Fitting a helical minibinder to PurS

A protein surface that mixes aliphatic side chains with amides, hydroxyls and charges poses an awkward chemical problem: a binder has to cover the greasy parts without stripping water from polar groups that it cannot pair. The site here was such a surface, on the phosphoribosylformylglycinamidine synthase subunit PurS from a Chloroflexota bacterium. All structures and outcomes below were predicted by computation, and none was checked in the laboratory.

Target sequence: MRRASSALRGANCCAPGPADVPRYKAEIHVTLKRTVNDPQGLTIKGGLHSLGYAGVDAVRAGKYIEVWLDAPDEADAASQVDAMCDQLLANPVIEDYRFSVADGERRKESSHGTRDV

Starting binder, 80 residues: QNYFNEEDKEELKKAFEEFAKERGFSKEQLKAIVKLEEAYKKYFEEQLKASGNNRPKRYIYRDEIDFYSFIIRTLKKLAQ

Backbone model:
């Protein structure tokens, strides 16, 4: 049995080091502020009505952005994502944003998903 | 049909001017935002080219292009 940081763990990859910062995935939704007239939404609504979807009352279109980042913990990751949205990903004059942050660990290589059923 | 009319543009111009006075954009921020908005506009231009004779999609993409064009011009004026 091995634990991180013991001398016995020469091949042990679980010890902290340069690549030990956790990885997170942010799912970011950017939409026009409700106070901004949404001409794209109105155009989409008109198009849907023309196709026979008469019950469509309102349409709002937005952007979905995924960001993967390294950060020491989830709170730090969220702080960085909030700054990214405020500085770049959302135009602060006309758009709102919301996001969630979760463990961004990628699936392991060399394994076959259907292969393990 | 013209869902992005002159009243909408004037409201947005006012909002951008107020934001510039209250908080503002750094030069680096403004350049990055403009590049991102240009990329979105280009995406919709490619979608328009690919629309063929699908009129509903073409109207949607043209409206997106017009909207992004206005935003880009407004941001570039703030950079002057």
């Amino acid at each position: 049995m091995r634990r991180a940081s013991s001398a016995l763990r020469g091949a042990n990859c679980c010890a902290p080091g340069p690549a030990d910062v956790p990885r997170y995935k942010a799912e970011i939704h950017v939409t026009l502020k409700r106070t901004v007239n949404d001409p794209q939404g109105l155009t989409i609504k008109g198009g849907l009505h023309s196709l026979g979807y008469a019950g469509v009352d309102a349409v709002r279109a937005g952007k979905y952005i995924e960001v993967w980042l390294d950060a020491p913990d989830e709170a730090d990751a969220a702080s960085q994502v909030d700054a990214m949205c405020d500085q770049l990903l959302a135009n602060p004059v006309i758009e709102d944003y919301r996001f969630s942050v979760a463990d961004g660990e990628r699936r392991k290589e060399s394994s076959h998903g259907t292969r393990d059923v | 049909q013209n869902y992005f009319n002159e009243e909408d543009k004037e409201e947005l111009k006012k909002a951008f001017e107020e934001f510039a006075k209250e908080r503002g954009f750094s030069k680096e921020q403004l350049k990055a935002i403009v590049k991102l908005e240009e990329a979105y506009k280009k995406y919709f231009e490619e979608q328009l080219k690919a629309s063929g004779n699908n009129r509903p999609k073409r109207y949607i993409y043209r409206d997106e292009i017009d909207f992004y064009s206005f935003i880009i011009r407004t941001l570039k004026k703030l950079a002057q």

Each trial was built on and compared with the parent sequence, meaning the best design up to that point. Substitutions always refer to the binder.

Trial 1 was p.Phe16Leu + p.Tyr59Ser + p.Ile60Trp, the first in helix 1 and the others in helix 3. The starting binder could not be placed reliably on the target, so the old residues had no assignable partners. The combination was predicted to be deleterious and was dropped. Its placement was also uncertain, leaving no contacts to explain the result.

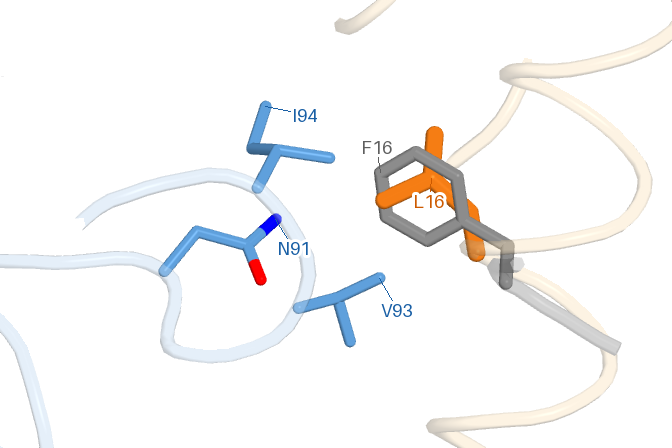
The p.Phe16Leu site near target Asn91, Val93 and Ile94, with the old side chain in gray, the new one in orange and target residues in blue. In every panel, a dashed line is a polar contact in that particular model; the text goes by what most predictions agree on, which may be fewer bonds.

Trial 2 combined p.Arg23Tyr + p.Asp63Thr + p.Phe67Leu, again in helices 1 and 3 and with the original contacts unknown. This set was also predicted to be deleterious, so the starting design remained the parent sequence. No dependable binding mode emerged, and the blame could not be assigned to any one substitution.

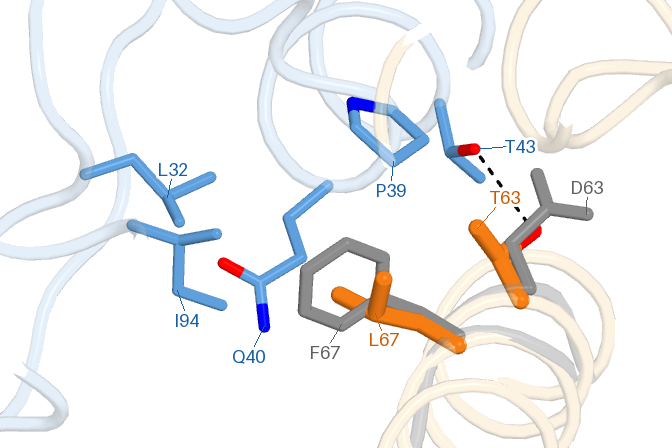
Binder substitutions p.Asp63Thr + p.Phe67Leu with target Leu32, Pro39, Gln40, Thr43 and Ile94.

Trial 3 made p.Ala32Gly + p.Asp63Thr, in helices 2 and 3, where neither old residue had a defined partner. The modelled interface improved, and this became the parent sequence. The binder now had a credible position, with its Thr63 resting against target Pro39 and Thr43 and hydrogen bonding to the latter, while its Gly32 grazed target Leu88. Threonine offers both a methyl and a hydroxyl, which plausibly suited this partly nonpolar patch better than a carboxylate. However, the same substitution had been in the rejected second trial, and it was never tried alone.

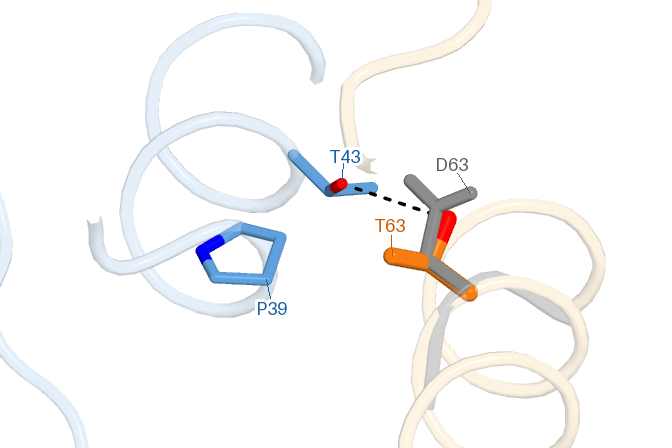
The p.Asp63Thr substitution beside target Pro39 and Thr43.

Trial 4 was p.Glu64Ser, in helix 3. The glutamate had lain against target Gln40 and hydrogen bonded to it. The substitution was predicted to be beneficial and was kept. Serine only brushed that glutamine, but in helix 2 binder Gln29 gained contact with target Gln87, and binder Ile33 with target Asn91. A shorter side chain may have let the whole binder settle more favorably.

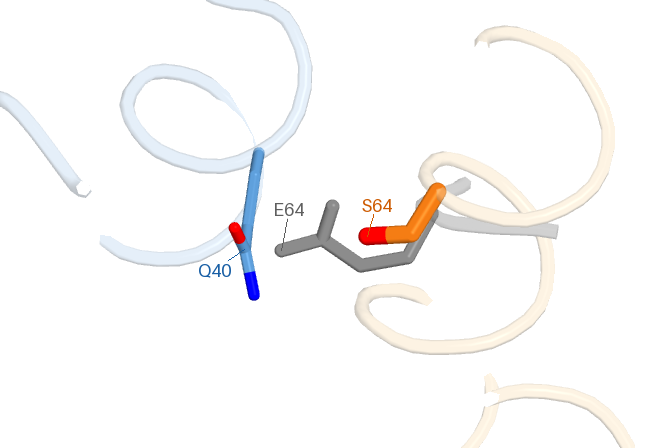
The p.Glu64Ser substitution beside target Gln40.

Trial 5, p.Glu37Asn, replaced a helix 2 residue that hydrogen bonded to target Asn91 but sat near the like charge of target Glu95. It was predicted to be neutral, and the parent sequence kept its glutamate. Asparagine made no persistent contact, so relief from repulsion may have roughly offset the lost bond.

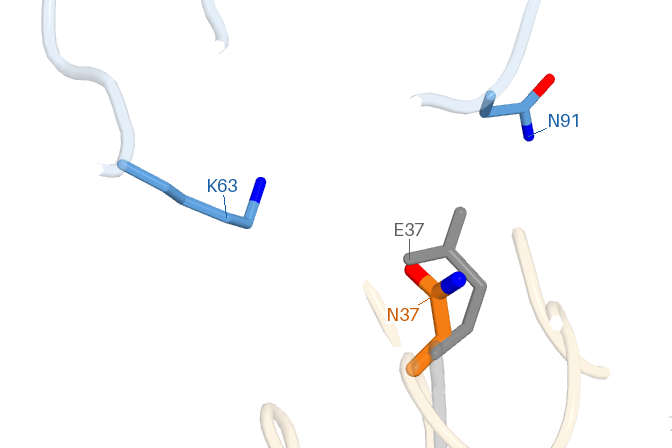
The p.Glu37Asn site with target Lys63 and Asn91.

Trial 6 introduced p.Phe25Ile in the loop after helix 1, where the ring had covered target Pro92 and Val93. The modelled interface deteriorated, and the substitution was discarded. Isoleucine had no lasting hold on the target, and a new contact between binder Tyr68 and target Lys63 did not compensate. The shorter, beta-branched side chain probably could not reach the patch.

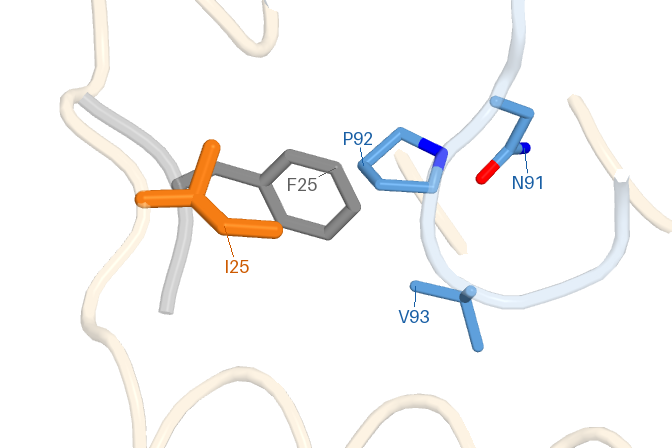
The p.Phe25Ile site with target Asn91, Pro92 and Val93.

Trial 7 was p.Leu36Met + p.Glu37Gln + p.Phe67Pro. In helix 2, binder Leu36 had nestled against target Leu88 and Leu89, and binder Glu37 had bonded to target Asn91. In helix 3, binder Phe67 had contacted target Leu32, Pro39 and Ile94. The set was predicted to be strongly deleterious and was rejected. The binder could no longer be positioned with confidence. Proline was the likeliest cause, since it removes both an aromatic surface and a helical backbone hydrogen bond, but its effect was not isolated.

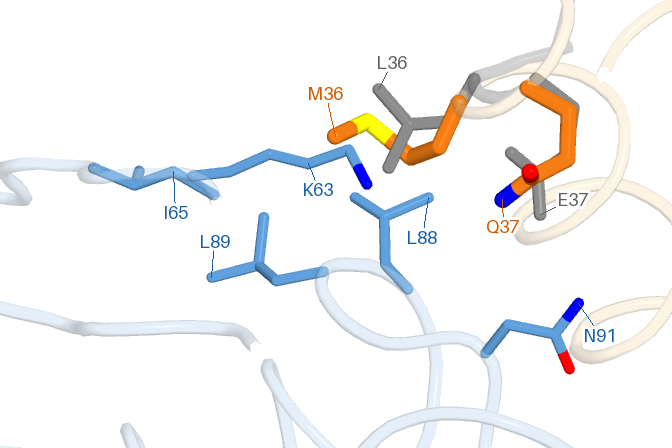
Binder substitutions p.Leu36Met + p.Glu37Gln with target Lys63, Ile65, Leu88, Leu89 and Asn91.

Trial 8 brought together p.Glu11His + p.Lys13Arg + p.Phe44Tyr. The two helix 1 residues had lacked stable target contacts, and binder Phe44 in helix 2 had just reached target Gln40. The modelled interface improved, and all three were carried forward. Binder His11 hydrogen bonded to the backbone of target Thr35, and binder Tyr44 to target Gln40, while binder Arg13 found no regular partner. Either or both of the new bonds could have accounted for the gain.

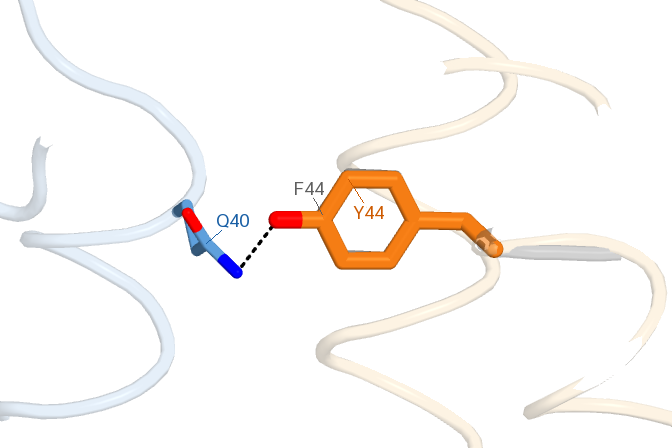
The p.Phe44Tyr substitution beside target Gln40.

Trial 9 was p.Gln29Phe + p.Tyr59Phe. Binder Gln29 had hydrogen bonded to the backbone of target Asp86 and leaned on target Gln87, while binder Tyr59 had rested on target Thr43. Predicted to be strongly deleterious, the pair was not kept. No reliable binding geometry remained. Swapping a backbone-binding amide for a bulky ring was a plausible cause, although loss of the tyrosine hydroxyl could also have mattered.

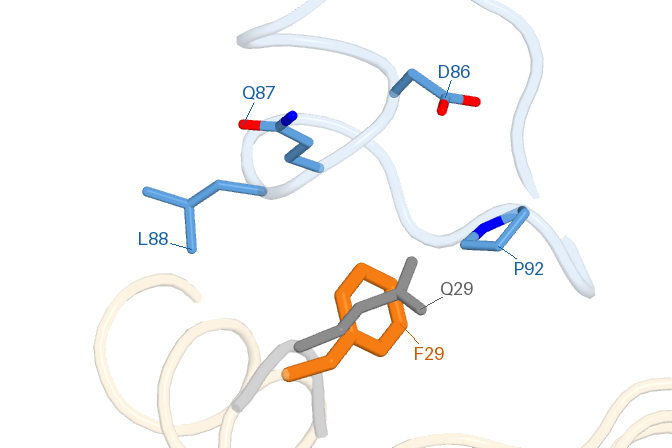
The p.Gln29Phe site with target Asp86, Gln87, Leu88 and Pro92.

Trial 10 made p.Phe25Met + p.Pro56His + p.Tyr59Ala. The loop phenylalanine had covered target Pro92 and Val93, the helix 3 proline had lacked a consistent partner, and the tyrosine had met target Thr43. Together they were predicted to be beneficial and entered the parent sequence. Binder Met25 retained target Pro92, binder His56 reached target Gly47 and Leu51, and binder Ala59 kept only a light touch on target Thr43. The added coverage may have outweighed the contacts given up, and flexible methionine apparently reached where isoleucine had not.

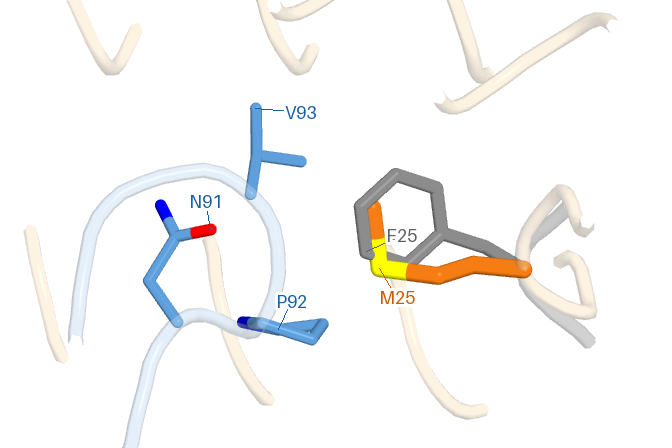
The p.Phe25Met site with target Asn91, Pro92 and Val93.

Trial 11 was p.Asp8Met + p.Ala15Leu + p.Glu37Asp. In helix 1, the aspartate had hydrogen bonded to target Asn37 and the alanine had grazed target Val93; the glutamate still bonded to target Asn91 near target Glu95. The modelled interface improved, giving a new parent sequence. Binder Met8 lay across target Asn37 and Pro39, binder Leu15 brushed target Val36 and Val93, and binder Asp37 just touched target Lys63. Binder Leu12 lost its contact with target Val36. More nonpolar coverage and less charge repulsion were both reasonable explanations.

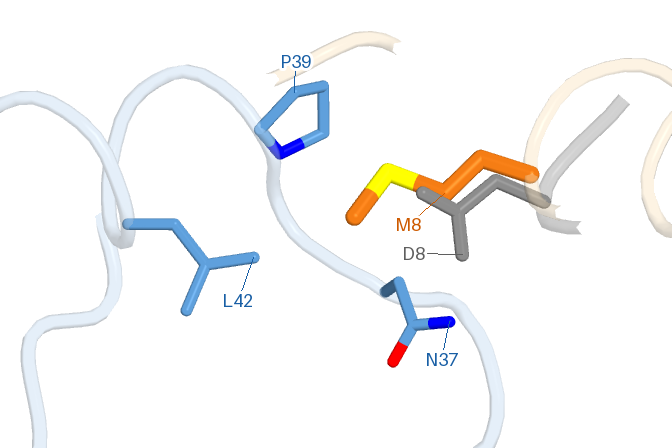
The p.Asp8Met site with target Asn37, Pro39 and Leu42.

Trial 12 paired p.His11Met + p.Leu75Phe. The histidine had bonded to the backbone of target Thr35, and the helix 3 leucine had skimmed target Asn91. The modelled interface deteriorated sharply, and neither was retained. Only marginal contacts formed, from binder Met11 to target Thr35 and Asn37 and from binder Phe75 to target Asn91 and Val93. Binder Ile60 also came away from target Gln40. The lost backbone bond probably contributed, though the larger ring may have fitted poorly too.

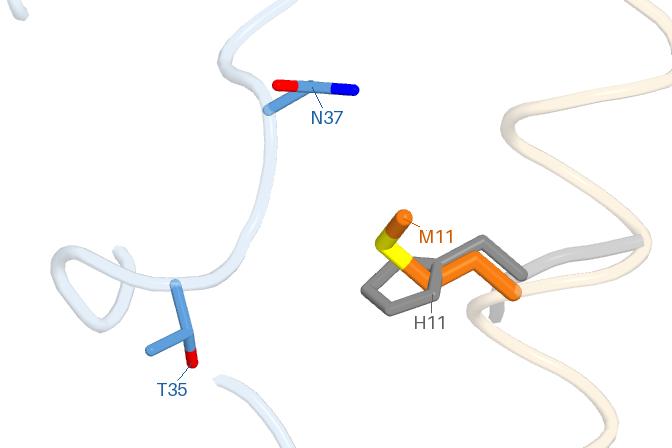
The p.His11Met substitution beside target Thr35 and Asn37.

Trial 13 was p.Phe16Leu + p.Leu36Lys. Binder Phe16 had covered target Val93 and Ile94, and binder Leu36 had sat against target Leu88 and Leu89. This pair was predicted to be strongly deleterious and was dropped. Binder Leu16 reached only target Ile94, while the lysine still lay on both target leucines. Elsewhere, binder Phe67 picked up target Leu32 and binder Met8 lost target Pro39. A charge on a hydrophobic patch and reduced coverage by the smaller leucine were both likely costs.

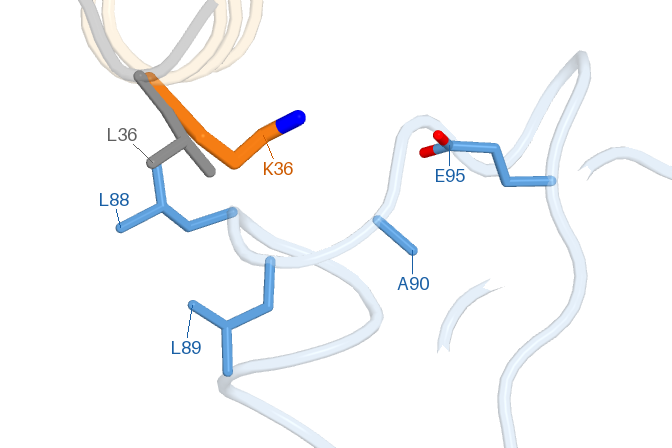
The p.Leu36Lys site with target Leu88, Leu89, Ala90 and Glu95.

Trial 14 combined p.Leu15Val + p.Arg23Asn + p.Thr63Glu. The leucine had brushed target Val36 and Val93, the arginine had formed a salt bridge with target Asp86, and the threonine had contacted target Pro39 while bonding to target Thr43. The modelled interface deteriorated greatly, so the parent sequence stood. Binder Val15 grazed only target Val93, binder Asn23 had no stable partner, and binder Glu63 scarcely met target Pro39 and Thr43. Binder Leu12 and Phe67 gained target Val36 and Leu32 respectively, while binder Met8 lost target Pro39. Losing both the salt bridge and the threonine's close fit probably explained the decline.

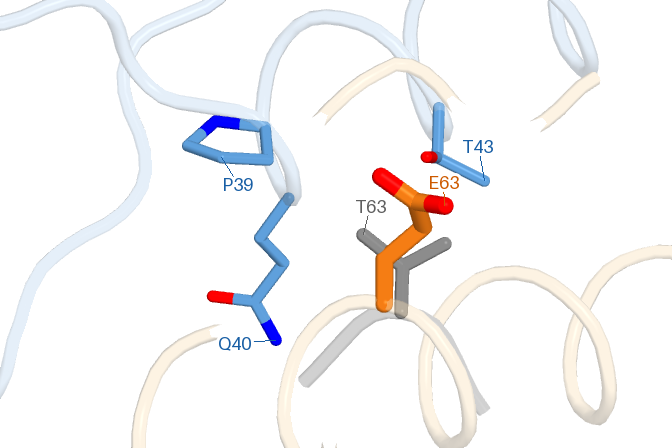
The p.Thr63Glu site with target Pro39, Gln40 and Thr43.

Trial 15, p.Ile71Glu, changed a helix 3 residue that had rested against target Ile94. On its own it was predicted to be strongly deleterious, and it was rejected. The glutamate hydrogen bonded to target Asn91, but that bond presumably could not pay for losing hydrophobic contact and partly desolvating a carboxylate.

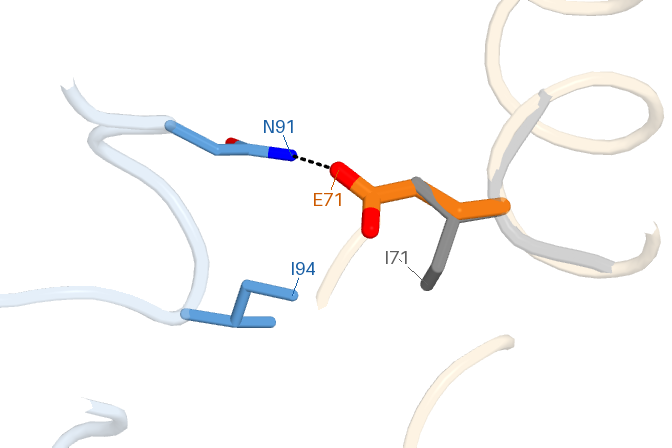
The p.Ile71Glu substitution beside target Asn91 and Ile94.

Trial 16 was p.Tyr3Phe + p.Met8Ala + p.Asp37Thr. The tyrosine, in the N-terminal loop, had covered target Leu42 and Thr43, the methionine had spanned target Asn37 and Pro39, and the aspartate had grazed target Lys63. The modelled interface deteriorated, and the set was discarded. Binder Phe3 added target Pro39 to its contacts, but binder Ala8 hardly reached target Asn37 and binder Thr37 had no steady partner. Binder Ser64 and Phe67 gained packing against target Gln40 and Leu32 respectively, while binder Ile60 lost target Gln40. Truncating the methionine was a plausible but unproven cause.

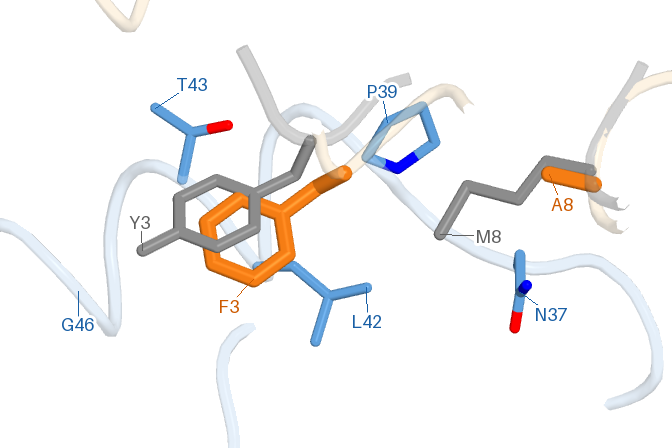
Binder substitutions p.Tyr3Phe + p.Met8Ala with target Asn37, Pro39, Leu42, Thr43 and Gly46.

The best design was the one from trial 11, carrying the substitutions of trials 3, 4, 8, 10 and 11. It was predicted to be far better than the start, with a confidently modelled interface.

Final sequence: QNYFNEEMKEHLRKLFEEFAKERGMSKEQLKGIVKLDEAYKKYYEEQLKASGNNRHKRAIYRTSIDFYSFIIRTLKKLAQ

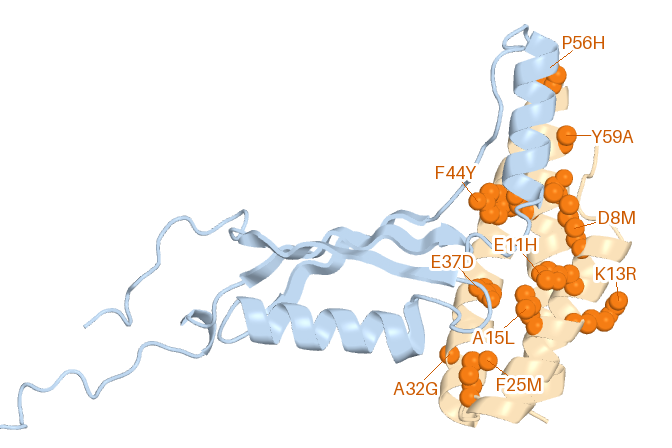
The whole final complex, with the target in pale blue, the binder in pale orange and side chains that differ from the start as orange spheres.

Overall, the predictions favored nonpolar coverage of two target regions. Around target Leu88, Leu89 and Pro92 to Ile94, this came from binder Phe16, Phe19, Met25, Leu36 and Ile71, with single substitutions supporting a hydrophobic residue at position 71 and one with enough reach at position 25. Along target Asn37 to Leu51, it came from binder Tyr3, Phe4, Met8, Ile60 and Phe67, extended by the ring of His56. Small hydroxyl residues suited binder positions 63 and 64, which in the final model hydrogen bonded to target Thr43 and Gln40 respectively.

The favored design also paired other polar groups: binder His11 and Gln29 with the backbone of target Thr35 and Asp86, binder Arg23 with the charge of target Asp86, and binder Tyr44 and Tyr68 with target Gln40 and Lys63. The predictions argued against glutamate at binder position 71 and isoleucine at 25. Less certainly, because the substitutions came in groups, they disfavored charges at binder positions 36 and 63, proline at 67, smaller side chains at 8 and 16, and loss of the polar contacts at 11, 23 and 29.